# Reading a nanobody interface on prefoldin subunit beta, one substitution at a time

The target is prefoldin subunit beta from Candidatus Helarchaeota archaeon, and the binder is a nanobody (VHH).

Target sequence: MAKISPQMQQNLIQLQQLQQKMEILVTQRLQLDRELKETERALAELEPLDANALVYKTIGAILVKANRDKVKEELNDRKETLDMRIKTIMRQEERAKNDLEEKRKVVQAALQQSQVGGMGGGFPGPM

Starting nanobody: QVQLQESGGGLVQPGGSLRLSCAASGTIIGNTDMGWYRQAPGKERELVASIHNGGDPDYAESVEGRFTISRDNVKNTLYLQMNSLKPEDTAMYYCRDLITHSWGQGTQVTVSS

All structures and binding effects here come from computation, and none has been measured. Residues are numbered sequentially along each chain, so nanobody positions may differ from standard antibody numbering.

The starting design sits against a helical stretch of the target, using framework residues as well as CDR2 and CDR3. At the acidic end of the site, CDR3 places His101 against the target's Glu74, and Arg96 forms a salt bridge with the target's Asp77. In the middle, framework Leu47 rests on the target's Glu80, Thr81 and Met84, with a backbone hydrogen bond to Glu80.

CDR2 covers the more basic end. Its His52 lies against the target's Arg85, while Asp58 touches Arg85 and Thr88 and forms a salt bridge with the arginine. The binder's Tyr59 makes backbone hydrogen bonds to the target's Thr88 and Arg91, and framework Glu64 pairs with Arg91.

Each candidate is one substitution in the baseline, meaning the best design up to that point.

## 1. H101L

With H101L, predicted binding comes out far weaker than for the baseline. His101 in CDR3 rests against the target's Glu74, and the leucine variant has no reliable pose from which to read new contacts. Histidine offers a polar ring that can sit comfortably beside a carboxylate, whereas leucine offers only hydrocarbon. That mismatch is a plausible reason for the drop, and His101 stays.

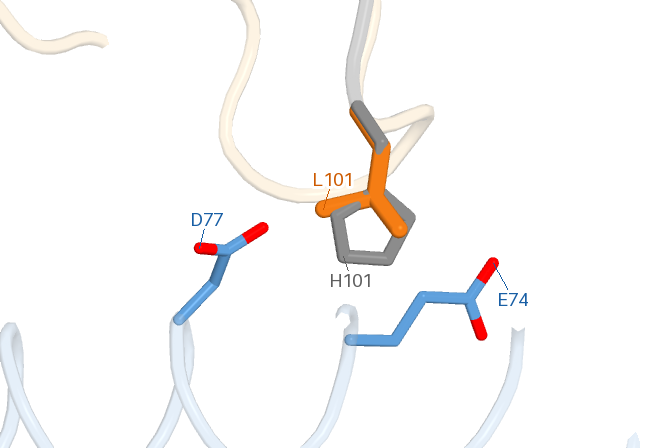
H101L, laid onto the earlier design's pose near the target's Glu74 and Asp77, with the old side chain in gray, the new one in orange and target residues in blue. In every panel, a dashed line is a polar contact in that particular model; the text counts only contacts that most of the models share.

## 2. L98Y

Once L98Y is in the sequence, affinity is expected to be lower. Leu98, also in CDR3, only grazes the target's Thr81, and with tyrosine there the complex cannot be placed with confidence. The larger, stiffer ring may crowd the helix or disturb the loop, though so light a contact does not settle the question. The baseline keeps leucine.

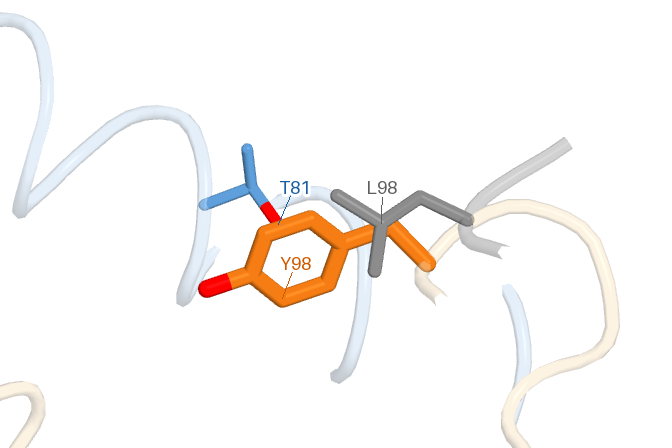
L98Y shown with the target's Thr81.

## 3. D58N

With D58N, the binder outperforms the baseline in the prediction. Asp58 in CDR2 packs against the target's Arg85 and Thr88 and forms a salt bridge with Arg85. Asparagine keeps the packing and gives up the salt bridge.

The two side chains are nearly the same shape, which suggests that the charge is not paying its way. A carboxylate is costly to strip of water, and an ion pair does not always recover that cost. D58N goes into the baseline.

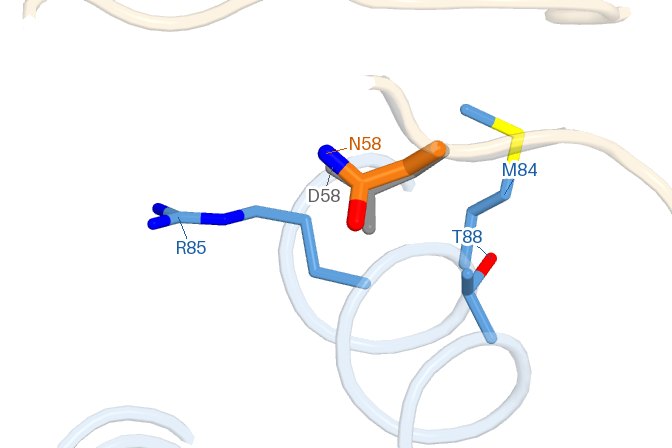
D58N beside the target's Met84, Arg85 and Thr88.

## 4. H101L

Tried again, now alongside Asn58, H101L appears to fall far short of the baseline in modelled binding. The binder's histidine still contacts the target's Glu74 before the change, and again no dependable pose emerges after it. The gain in CDR2 evidently does not make up for leucine at this acidic end of the site, so histidine is retained.

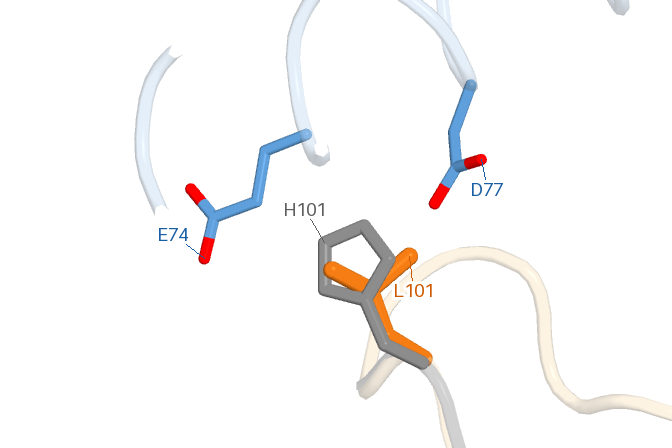
H101L superimposed on the earlier design's pose, with the target's Glu74 and Asp77.

## 5. Y59I

For Y59I, the call is that predicted binding is about flat. Tyr59 in CDR2 makes backbone hydrogen bonds to the target's Thr88 and Arg91, and isoleucine preserves them. Main-chain bonds can survive a side-chain swap as long as the backbone stays put, which probably explains why the phenol ring is dispensable. With no clear gain, the baseline keeps tyrosine.

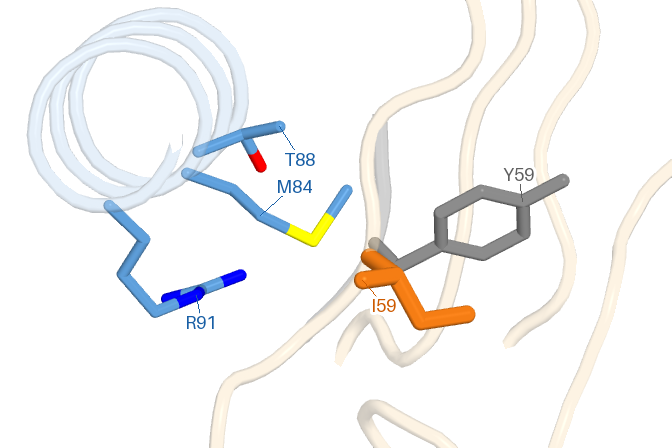
Y59I near the target's Met84, Thr88 and Arg91.

## 6. H52F

Set against the baseline, H52F is computed to bind much worse. His52 in CDR2 lies against the target's Arg85, while the phenylalanine variant yields no trustworthy arrangement of the two proteins. Aromatic rings often stack well on arginine, but phenylalanine is larger than histidine and lacks its hydrogen-bonding nitrogens. Either difference could matter here, and the substitution is dropped.

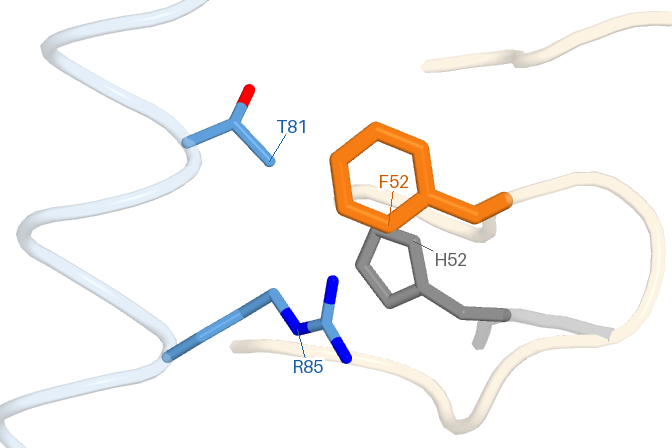
H52F with the target's Thr81 and Arg85.

## 7. Y59W

With Y59W, modelled binding comes out stronger than for the baseline. Tryptophan retains the backbone hydrogen bonds that Tyr59 makes to the target's Thr88 and Arg91, and it also packs against Thr88.

Tyrosine and isoleucine perform alike, and neither shows that packing. The likely benefit is therefore the broad indole ring making additional close contact while the main chain holds its position. The baseline now carries D58N and Y59W.

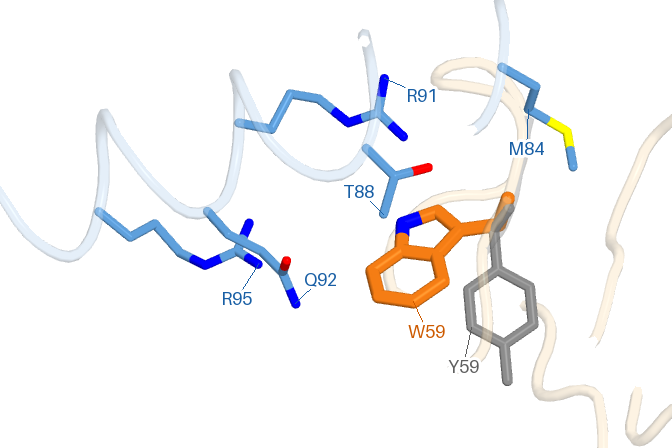
Y59W among the target's Met84, Thr88, Arg91, Gln92 and Arg95.

## 8. N58E

Once N58E is introduced, predicted affinity is much lower. The binder's Asn58 packs against the target's Arg85 and Thr88. Glutamate keeps those contacts, reaches Met84 and restores a salt bridge to Arg85.

On paper this looks like a richer interface, so the contacts alone do not explain the result. The longer side chain may fit awkwardly, or its charge may be costly to bury. As with aspartate, pairing with Arg85 is no guarantee of a better design, and Asn58 stays.

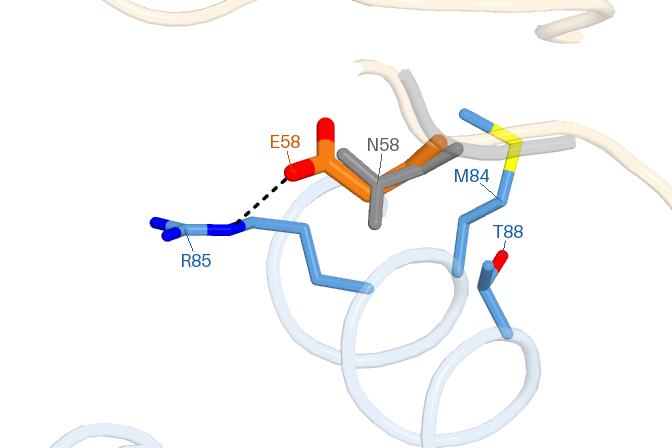
N58E next to the target's Met84, Arg85 and Thr88.

## 9. S50R

With S50R, the binder is predicted to underperform the baseline by a wide margin. Ser50 in CDR2 just brushes the target's Met84, and the arginine variant has no well-defined binding pose. A long, positive side chain may not fit where serine does, and it could also be repelled by the target's nearby Arg85. A light contact need not mean there is room to spare. Serine is kept.

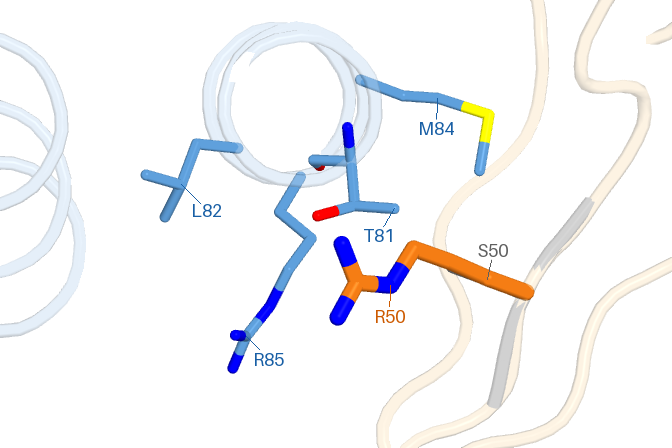
S50R laid onto the earlier design's pose, with the target's Thr81, Leu82, Met84 and Arg85.

## 10. R96P

With R96P in place, the binder appears to fall well below the baseline in computed binding. Arg96 in CDR3 forms the salt bridge to the target's Asp77, and no convincing pose is found with proline. Proline cannot supply that charge pair, and it also restricts the backbone at the base of the loop. This candidate cannot separate the two effects, and it is not carried forward.

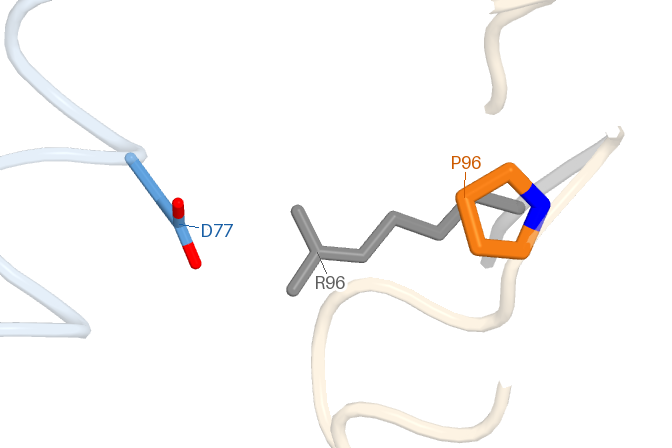
R96P placed on the earlier design's pose, beside the target's Asp77.

## 11. N58V

The prediction for N58V is that binding is sharply down. Asn58 in the binder contacts the target's Arg85 and Thr88, whereas the valine variant's placement is too uncertain to assign contacts. Valine is compact, but it branches at the beta carbon and so puts bulk right beside the backbone. That shape may suit the spot poorly, although lost polarity is another possibility at this stage. The baseline is unchanged.

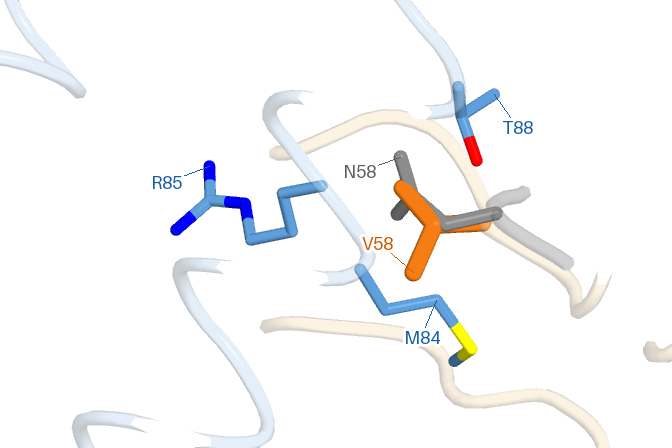
N58V with the target's Met84, Arg85 and Thr88.

## 12. R96F

Compared with the baseline, R96F is modelled as binding far worse. The binder loses the arginine that pairs with the target's Asp77, and the phenylalanine variant does not settle into a reliable pose. Phenylalanine has none of proline's special backbone constraints, yet it also brings a large drop. Their shared loss of the positive charge is the simplest explanation, so Arg96 remains.

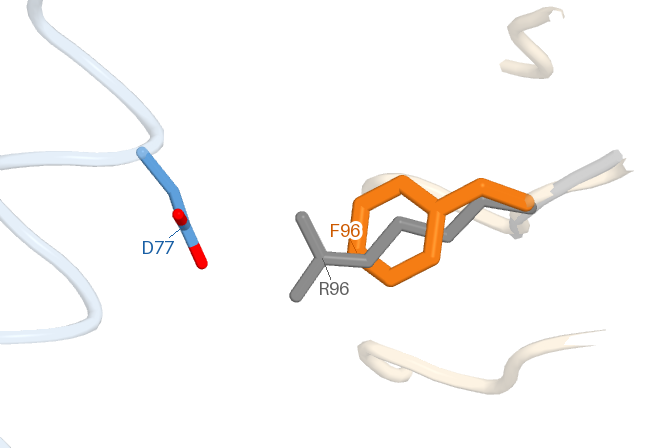
R96F overlaid on the earlier design's pose, near the target's Asp77.

## 13. N58Q

With N58Q, predicted binding comes out much weaker than for the baseline. Glutamine packs against the target's Arg85 and Thr88 just as the binder's Asn58 does, so the contact partners give no explanation.

The chemistry is more informative, because glutamine carries the same amide on a chain one methylene longer. Neutral glutamine and charged glutamate both do poorly, which points to excess length as a problem regardless of charge. Asparagine is retained.

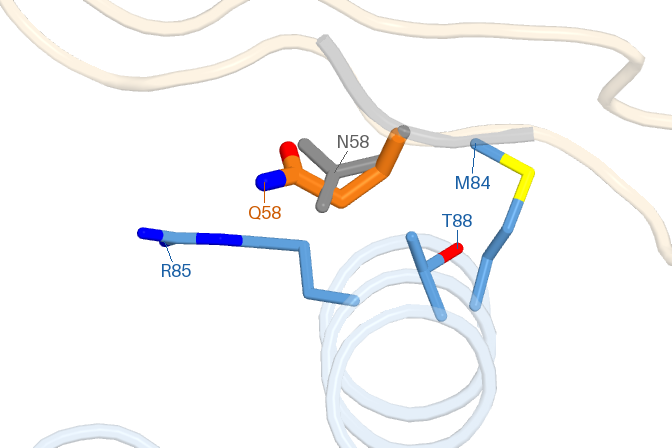
N58Q alongside the target's Met84, Arg85 and Thr88.

## 14. N58A

Once N58A is made, affinity is predicted to be higher. Alanine keeps the contacts that the binder's Asn58 makes with the target's Arg85 and Thr88, and it adds packing against Met84. Glutamate also reaches Met84, so that contact cannot be the whole story.

A reading that fits the full series is that position 58 is a tight spot with little use for a polar group. Glutamate and glutamine would be too long, and valine too wide near the backbone. Aspartate and asparagine are tolerated, with the neutral one preferred, while alanine's methyl group may let the surfaces meet most comfortably. Ala58 joins Trp59 in the baseline.

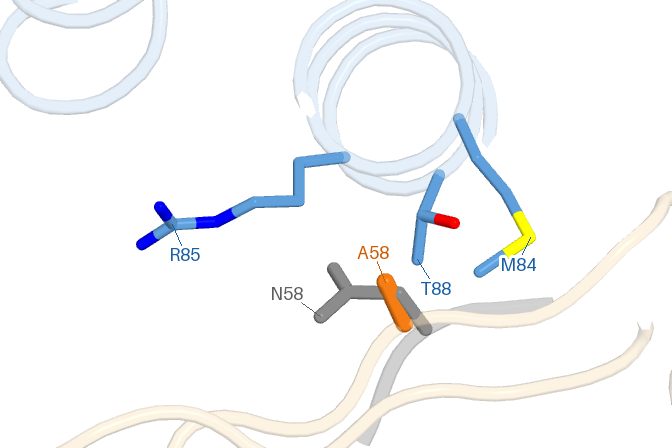
N58A against the target's Met84, Arg85 and Thr88.

## 15. N53Y

With N53Y, the binder is predicted to perform much like the baseline. Asn53 belongs to CDR2 but has no persistent contact with the target, and tyrosine gains none. The added ring presumably has nothing within reach to pack against, so the substitution is not adopted.

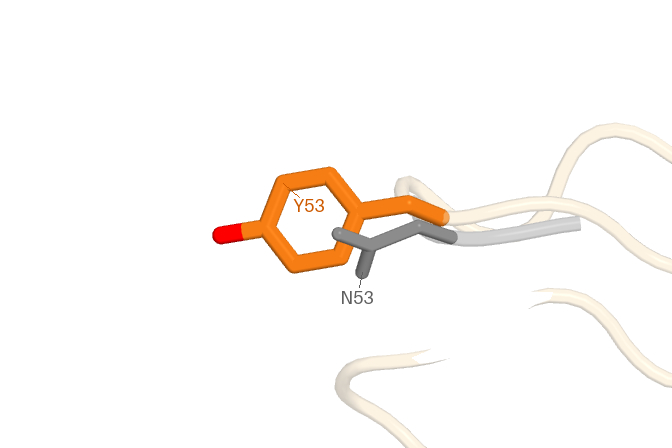
N53Y, with no target residue close enough to be drawn.

## 16. I28D

With I28D in place, the binder appears to match the baseline in computed binding. Position 28 lies in CDR1, and neither isoleucine nor aspartate makes lasting contact with the target. Even a switch from hydrophobic to charged has little effect, probably because the position is away from the interface. Ile28 stays.

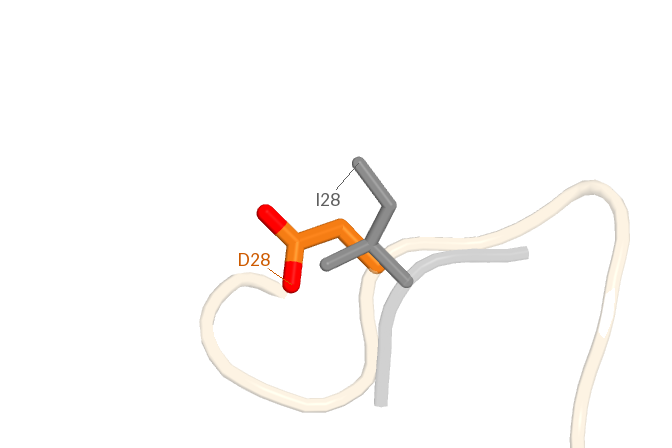
I28D, with no target residue near enough to appear.

## The best design and what this target wants

The best design overall differs from the start by D58A, reached by way of asparagine, and Y59W. It is predicted to bind far better than the starting nanobody, and its interface is modelled with confidence.

Final sequence: QVQLQESGGGLVQPGGSLRLSCAASGTIIGNTDMGWYRQAPGKERELVASIHNGGDPAWAESVEGRFTISRDNVKNTLYLQMNSLKPEDTAMYYCRDLITHSWGQGTQVTVSS

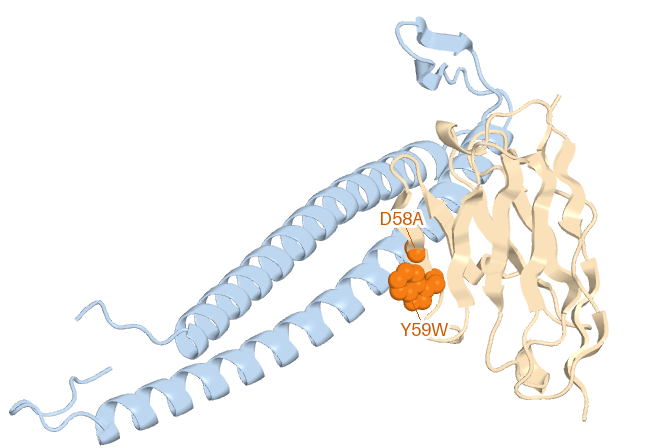
The whole final complex, with the target in pale blue, the binder in pale orange and the side chains that differ from the start as orange spheres.

The predictions favor a small, neutral side chain at binder position 58, with alanine the best of those tried against the target's Met84, Arg85 and Thr88. Next door they favor tryptophan at 59, which packs on Thr88 while preserving the backbone hydrogen bonds to Thr88 and Arg91.

They also favor keeping the binder's Arg96 opposite Asp77, His101 against Glu74 and His52 against Arg85. Every replacement tried at these positions is nonpolar and greatly weakens predicted binding, though other polar residues remain untested.

The framework completes the modelled interface. The binder's Leu47 rests on the target's Glu80 and Met84, Glu61 touches Arg91, and Glu64 forms salt bridges with Arg91 and Arg95. These contacts suggest a hydrophobic side chain mid-site and acidic ones at the basic end, but no substitution tests them.

The predictions argue against long or beta-branched side chains at 58, even one that pairs with Arg85, and against arginine at 50 or tyrosine at 98. The changes tried at 28 and 53 make little difference. Overall, the predictions favor a close fit around the target's Met84, Arg85 and Thr88, with the polar partners of Glu74 and Asp77 left in place.